A leucine sits on a strand of our target, a WYL domain-containing protein from Paenibacillaceae, offering a greasy side chain to an approaching antibody Fv. The structures here are computed and the effects on binding are judged in silico, with nothing measured.

The target: MPDKYIGQVIQIIYQDAKGIITKRIIRVWKIVDGKAIAYDFDKKARRPFRVDRILAVRPVGNPYAS

The starting antibody: VH: QVQLQESGPGLVKPSETLSLTCTVSGGSISSSSYAWGWIRQPPGKGLEWIGSIYYGRSTYYNPSLKSRVTISVDTSKNQFSLKMNSMTAADTAVYYCARLSKSYDYSSGISTGRYFEYWGQGTLVTVSS VL: QSALTQPPSVSGAPGQRVAISCTGSSANIGGGQLVHWYQQLPRTAPKLLIYGNSNRPSGVPDRFSGSQSGTSASLVITGLQPEDEADYFCQSLEFDSIYQVFGTGTKVTVL

The predicted pose of the binder on its target:
Amino acid sequence: MPDKYIGQVIQIIYQDAKGIITKRIIRVWKIVDGKAIAYDFDKKARRPFRVDRILAVRPVGNPYAS
Amino acid sequence: QVQLQESGPGLVKPSETLSLTCTVSGGSISSSSYAWGWIRQPPGKGLEWIGSIYYGRSTYYNPSLKSRVTISVDTSKNQFSLKMNSMTAADTAVYYCARLSKSYDYSSGISTGRYFEYWGQGTLVTVSS
Amino acid sequence: QSALTQPPSVSGAPGQRVAISCTGSSANIGGGQLVHWYQQLPRTAPKLLIYGNSNRPSGVPDRFSGSQSGTSASLVITGLQPEDEADYFCQSLEFDSIYQVFGTGTKVTVL
């Protein structure tokens, strides 16, 4: 996860430990030990995301804006 | 350093199933950082992505081919394979296997996306009636 | 279904500059997906030339450069050499379908 996305709301394509690929909307707070610590808007909780399991990233606007 | 080589028949009859194998050397197919893909090129034409297999064996296919394509991995042989059913003359092409890169470069902090970093030499498959 | 659109051909004399466009849409390049470029010499496999819009792998001369703006990308070859005569393909991702999309291809002819 590039440093330029820290603090931004992004959409990711994420592959979980079981190999299931999903799309998530997150806000990354920091990257530590190969994990992005982020707020997961679908789960409404802060969660770690392994950086090596992020398949693609695209910026989105703030999902709470207007 | 990483090398990929396609193997399989060069001639397939119409309606039959194509089966190709890609042997990976100089690296492990089991890496969670990479994905593995098949691309084809009809003679004199452009590149067409067939599909890719990711860590954990999730697959994604070109929608126009999805109904007749299967990609699988054999970790014990360090290989991945393509099966394509119901071959027709329109499927005559050079078939390439390739490794998809990591989507993120942790050392630089830059998202690099997925690109086909290493390619096999290609194998011509002719579908002849 | 979607392909990235490239001119079918461009040409230049040795030493000249040529540029190859790669036009996508909001579903791929315009939506923030990176662009990669491949060189395919006659009767050979494609070879990675540019990745992540503008990065050159080791061994690729700096006369090859890439850029992206809006829904389009560009590959520029300066100081054109006879060995640059090849087909060039761009590639990106359609994010929503996780579909690897190639450009239509451009033949570069060295005059």

That leucine is target L55. Numbering runs sequentially along each chain. Antibody residues are marked heavy or light, and all others belong to the target. Each variant is compared with the reference, the best design so far.

Would heavy Y55S with light Q33M hurt the binder's grip? The backbone of heavy Y55 hydrogen-bonds to target Q15, and the light Q33 side chain bonds to the V57 backbone. Yes, binding is predicted to weaken, so the starting design remains the reference. No reliable pose emerges. Methionine cannot replace the glutamine's hydrogen bond, but either mutation could be responsible.

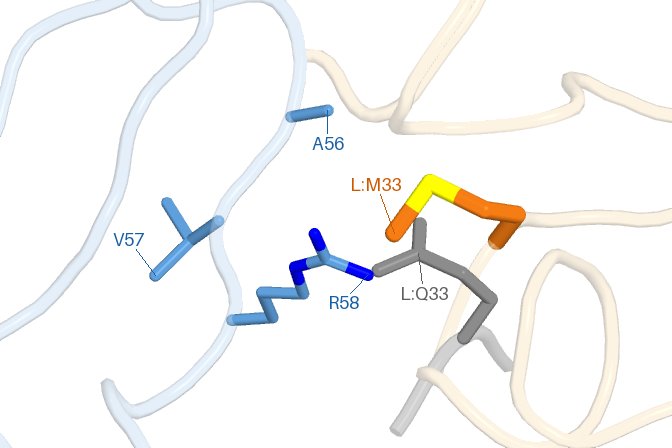
Light Q33M beside A56, V57 and R58, with the old side chain gray, the new one orange and target residues blue. Each close-up shows one of several predicted models, with close polar atoms joined by dashes; the description keeps to bonds found in a majority of the models.

Would dropping heavy S58N with light G31R mean missing a better binder? Heavy S58 bonds to the target G19 backbone and rests against I21, while light G31 grazes R58 and P59. No, drop it; predicted binding declines. The pose is uncertain, though an arginine near target R58 might be repelled.

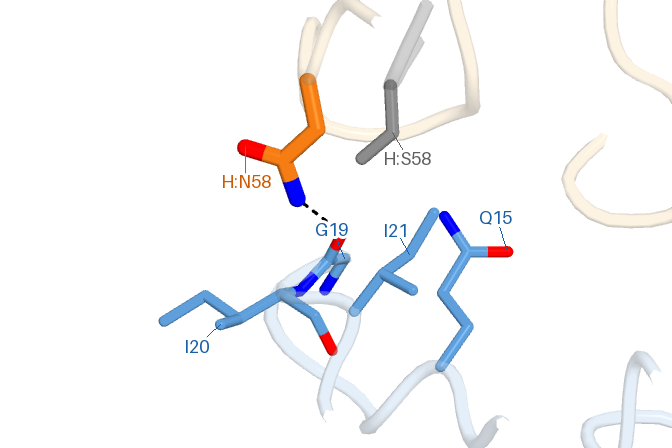
Heavy S58N with target Q15, G19, I20 and I21.

How does heavy Y106D look for binding? This tyrosine has no lasting contact with the target. Unremarkable: predicted binding is about the same, and the reference stays. The aspartate finds no partner either, which may explain the indifference, although the heavy S108 backbone gains a hydrogen bond to target D3.

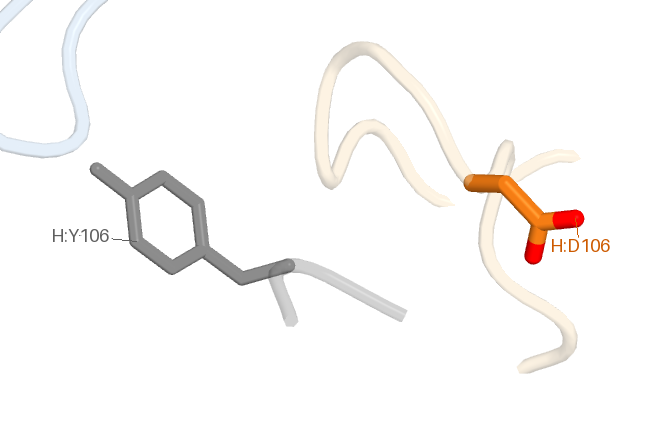
Heavy Y106D, with no target residue close enough to draw.

Would heavy G56S with light Q33F loosen the grip? The glycine lies at the edge of target Q15 and G19, and the glutamine bonds to the V57 backbone. Yes, predicted binding falls sharply, and the variant is set aside without a dependable pose. Both replacements of light Q33 remove its hydrogen-bonding group, a plausible shared cause, but neither is tested alone.

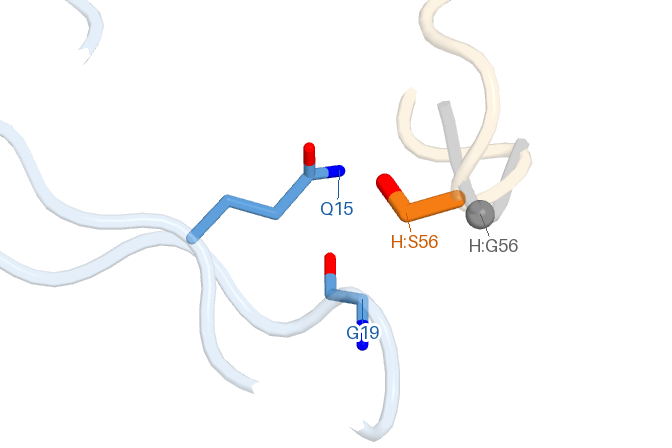
Heavy G56S with target Q15 and G19.

Would we miss a better binder by skipping heavy Y55A with light S97R? Heavy Y55 bonds to target Q15 through its backbone, and light S97 only brushes K23. No, it is predicted to bind about the same, so the reference holds. The alanine just reaches Q15, and the arginine stays at the fringe of K23. The tyrosine ring seems dispensable, which shifts suspicion in the first variant toward light Q33M.

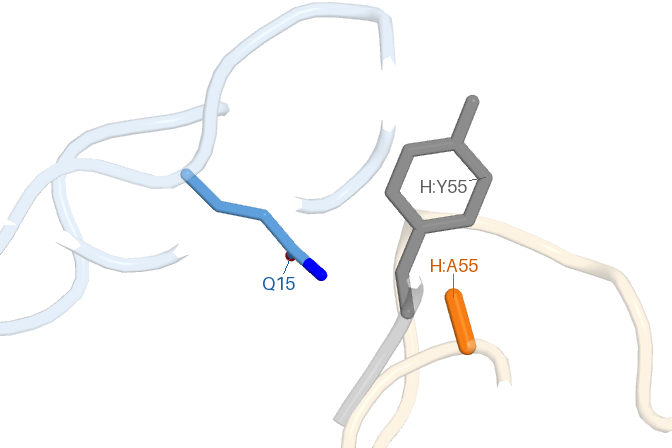
Heavy Y55A with target Q15.

How does heavy T59A with heavy G109S look? The threonine has no regular target partner, and the glycine skims P2. Promising: predicted binding improves, and this becomes the reference. The alanine stays out of contact, but heavy S109 hydrogen-bonds to target D3 through both backbone and side chain. Heavy S108 also bonds to D3, and heavy S107 pairs backbones with K4. Small hydroxyl groups suit an aspartate, so this network is the likelier cause, though the mutations are not separated.

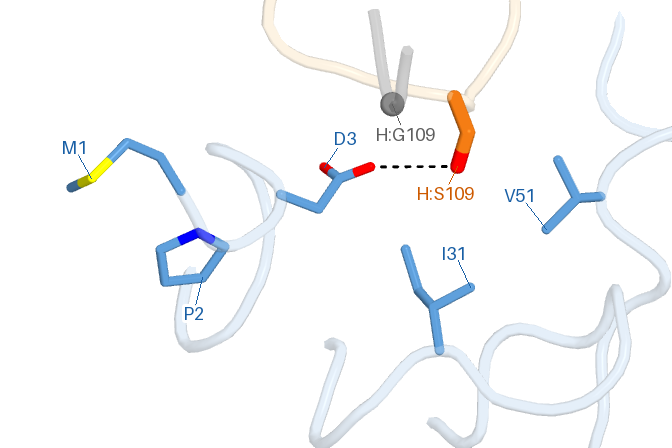
Heavy G109S with target M1, P2, D3, I31 and V51.

Would heavy G113A hurt the grip? The glycine makes no consistent target contact. No, modelled binding holds steady, and the mutation is not kept. The alanine is equally unengaged, so a methyl group seems tolerated. Elsewhere, light I98 comes to rest against target L55.

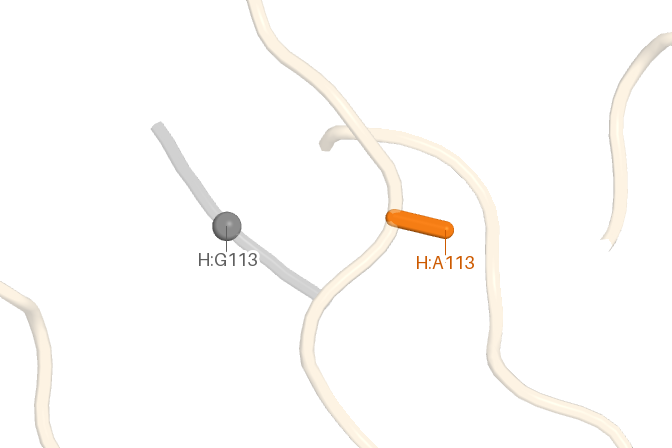
Heavy G113A, with no target residue within drawing range.

Would leaving out heavy S111Y with light F95I cost us a better binder? The serine grazes target V57, while the phenylalanine lies against Q11, I12, I13, A56, V57 and R58. No, leave it out; predicted binding is far weaker, with no trustworthy pose. Isoleucine probably cannot cover these strands as a flat ring does, and the new tyrosine may also crowd the interface.

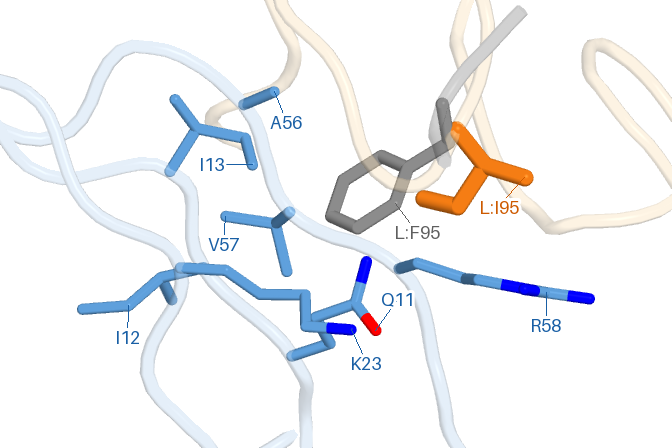
Light F95I with target Q11 to I13, K23 and A56 to R58.

How does heavy I110K with heavy T112S look? The isoleucine nestles among target Y5, I31, V51, I54 and V57, and the threonine brushes Y5 and V57. Poor; computed binding deteriorates, and the reference stands. The pose shifts, with the lysine bonding to Q8 and lying along P59, and the serine bonding to the V57 backbone. Heavy K102 and heavy Y104 gain contacts, but heavy D105 loses its salt bridge to target K4 and heavy S107 its backbone bond. The likely lesson is that new hydrogen bonds need not repay the loss of a hydrophobic anchor.

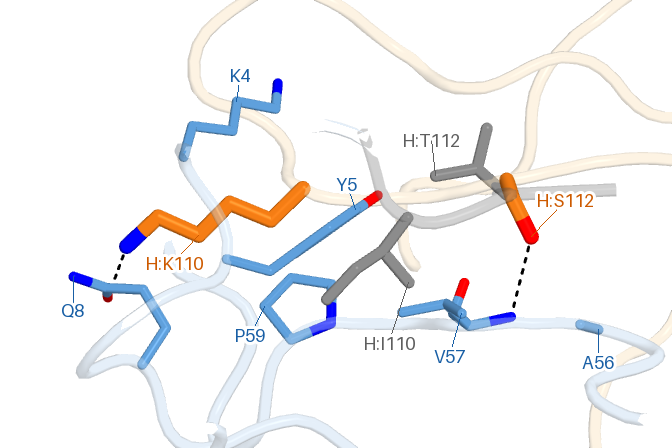
Heavy I110K and heavy T112S with target K4, Y5, Q8, A56, V57 and P59.

Would heavy S108M weaken the hold on the target? The serine bonds to D3 and leans on Y5. Yes, weaker binding is predicted, so the serine stays. Methionine lies against target K4 instead, while heavy D105 and heavy S107 let go of that lysine. A long side chain with no hydroxyl appears to upset the surrounding polar network.

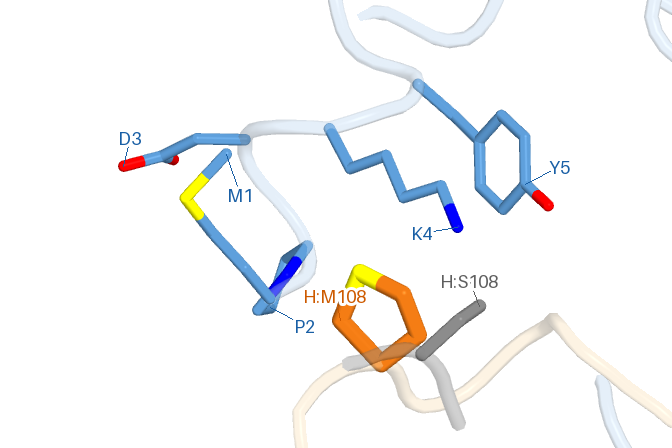
Heavy S108M with target M1 through Y5.

Would passing over heavy S111V with light F95W mean missing an improvement? Again, the serine skims target V57 and the phenylalanine spans Q11 to I13 and A56 to R58. No, pass it over; predicted binding drops steeply. There is no credible pose to inspect. Tryptophan may be too large for this surface, but the valine could share the blame.

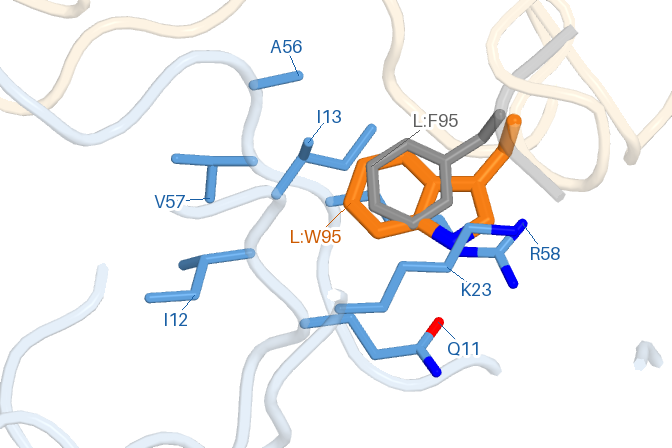
Light F95W with target Q11 to I13, K23 and A56 to R58.

How does heavy R114F with light Q100Y look? The arginine hardly reaches target L55, and the glutamine has no stable contact. Promising: modelled binding improves, and both mutations join the reference. The phenylalanine now presses against L55, while the tyrosine remains unengaged. A nonpolar ring suits leucine better than a charged group does, which may explain the gain, although an indirect effect of light Y100 is possible.

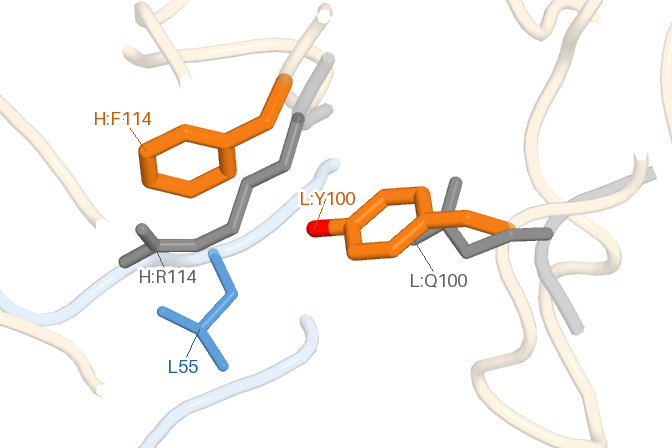
Heavy R114F and light Q100Y with target L55.

Would heavy S109R with heavy G113Q hurt the grip? The serine bonds to target D3, and the glycine now brushes L55 and A56. Yes, binding is expected to weaken, and neither is kept. The arginine finds no steady partner, the glutamine only grazes L55, and the heavy D105 and heavy S107 links to K4 vanish. Fit seems to matter more near D3 than opposite charge does.

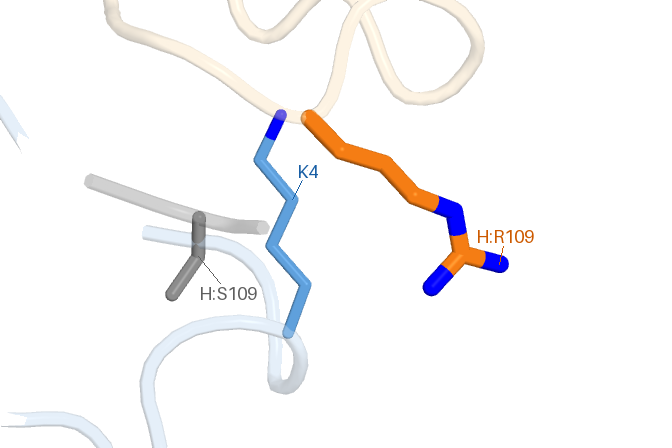
Heavy S109R with target K4.

Would dropping heavy S111L mean losing a better binder? The serine sits lightly beside target I54, L55, A56 and V57. No, drop it; predicted binding declines. Leucine makes only glancing contacts despite its hydrophobic neighbours. Heavy R57 is no longer close to the like-charged target R53, but heavy D105 loses its packing against K4 and heavy S107 its backbone bond. Extra bulk probably displaces the loop, so the earlier heavy S111 mutations may have done harm too.

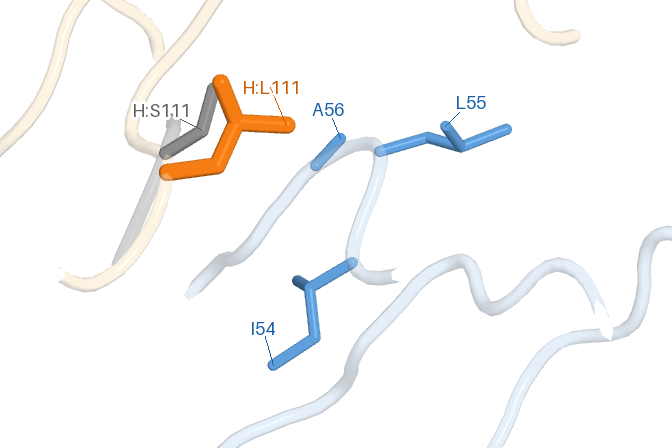
Heavy S111L with target I54, L55 and A56.

How does light F95Y look on its own? The phenylalanine contacts target Q11 to I13, K23 and A56 to R58. Poor; predicted binding worsens, and the phenylalanine stays. Tyrosine hydrogen-bonds to the Q11 and I12 backbones but no longer packs against I12 or K23. Those bonds may not cover the cost of burying a hydroxyl and disturbing the ring's fit.

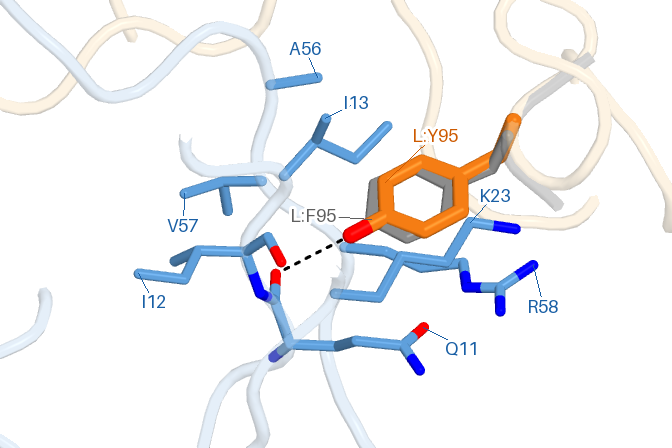
Light F95Y with target Q11 to I13, K23 and A56 to R58.

Would light E94D hurt the grip? The glutamate has no persistent target contact. No, it is predicted to improve it, and the variant becomes the reference. The aspartate also stays out of contact, while the light F95 backbone gains a hydrogen bond to target K23 and light D96 loses its salt bridge to that lysine. The loop may settle differently, but these contacts do not clearly explain the gain.

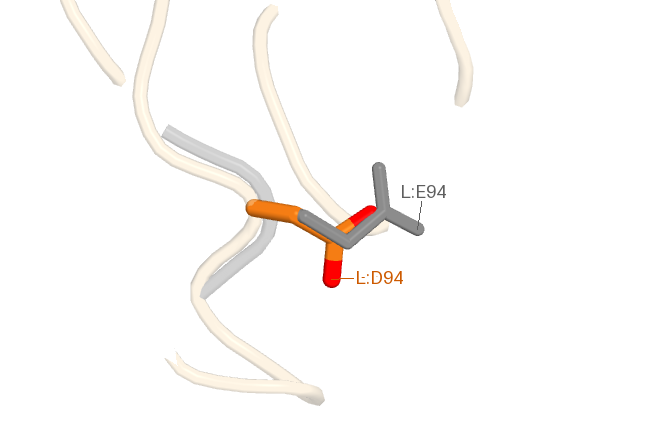
Light E94D, with no target residue near enough to show.

The best design overall carries heavy T59A, heavy G109S, heavy R114F, light E94D and light Q100Y. It is predicted to bind far better than the start, with moderate confidence in the modelled interface.

Its sequence: VH: QVQLQESGPGLVKPSETLSLTCTVSGGSISSSSYAWGWIRQPPGKGLEWIGSIYYGRSAYYNPSLKSRVTISVDTSKNQFSLKMNSMTAADTAVYYCARLSKSYDYSSSISTGFYFEYWGQGTLVTVSS VL: QSALTQPPSVSGAPGQRVAISCTGSSANIGGGQLVHWYQQLPRTAPKLLIYGNSNRPSGVPDRFSGSQSGTSASLVITGLQPEDEADYFCQSLDFDSIYYVFGTGTKVTVL

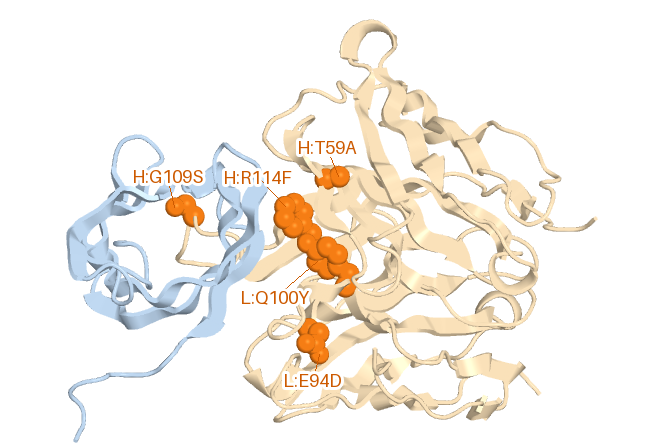
The whole final complex, with the target pale blue, the binder pale orange and side chains that differ from the start as orange spheres.

What, then, does this target want? The predictions favor well-fitted nonpolar side chains on its hydrophobic surfaces: light F95 across the strands bearing I13 and V57, heavy I110 among Y5, I31, I54 and V57, and probably heavy F114 on L55, beside heavy Y54 and heavy Y60. At target D3 they favor the small hydroxyls of heavy S108 and heavy S109, with heavy D105 and the heavy S107 backbone holding K4. They also favor the shorter acid at light D94 and, less certainly, keeping light Q33 to bond to the V57 backbone, while light D96 pairs with R58.

They argue against replacing light F95, even with another aromatic residue, putting a charge at heavy I110, or adding bulk at heavy S108, heavy S109 or heavy S111. Variants that loosen the hold on target K4 are consistently predicted to bind worse, whatever contacts they gain in exchange.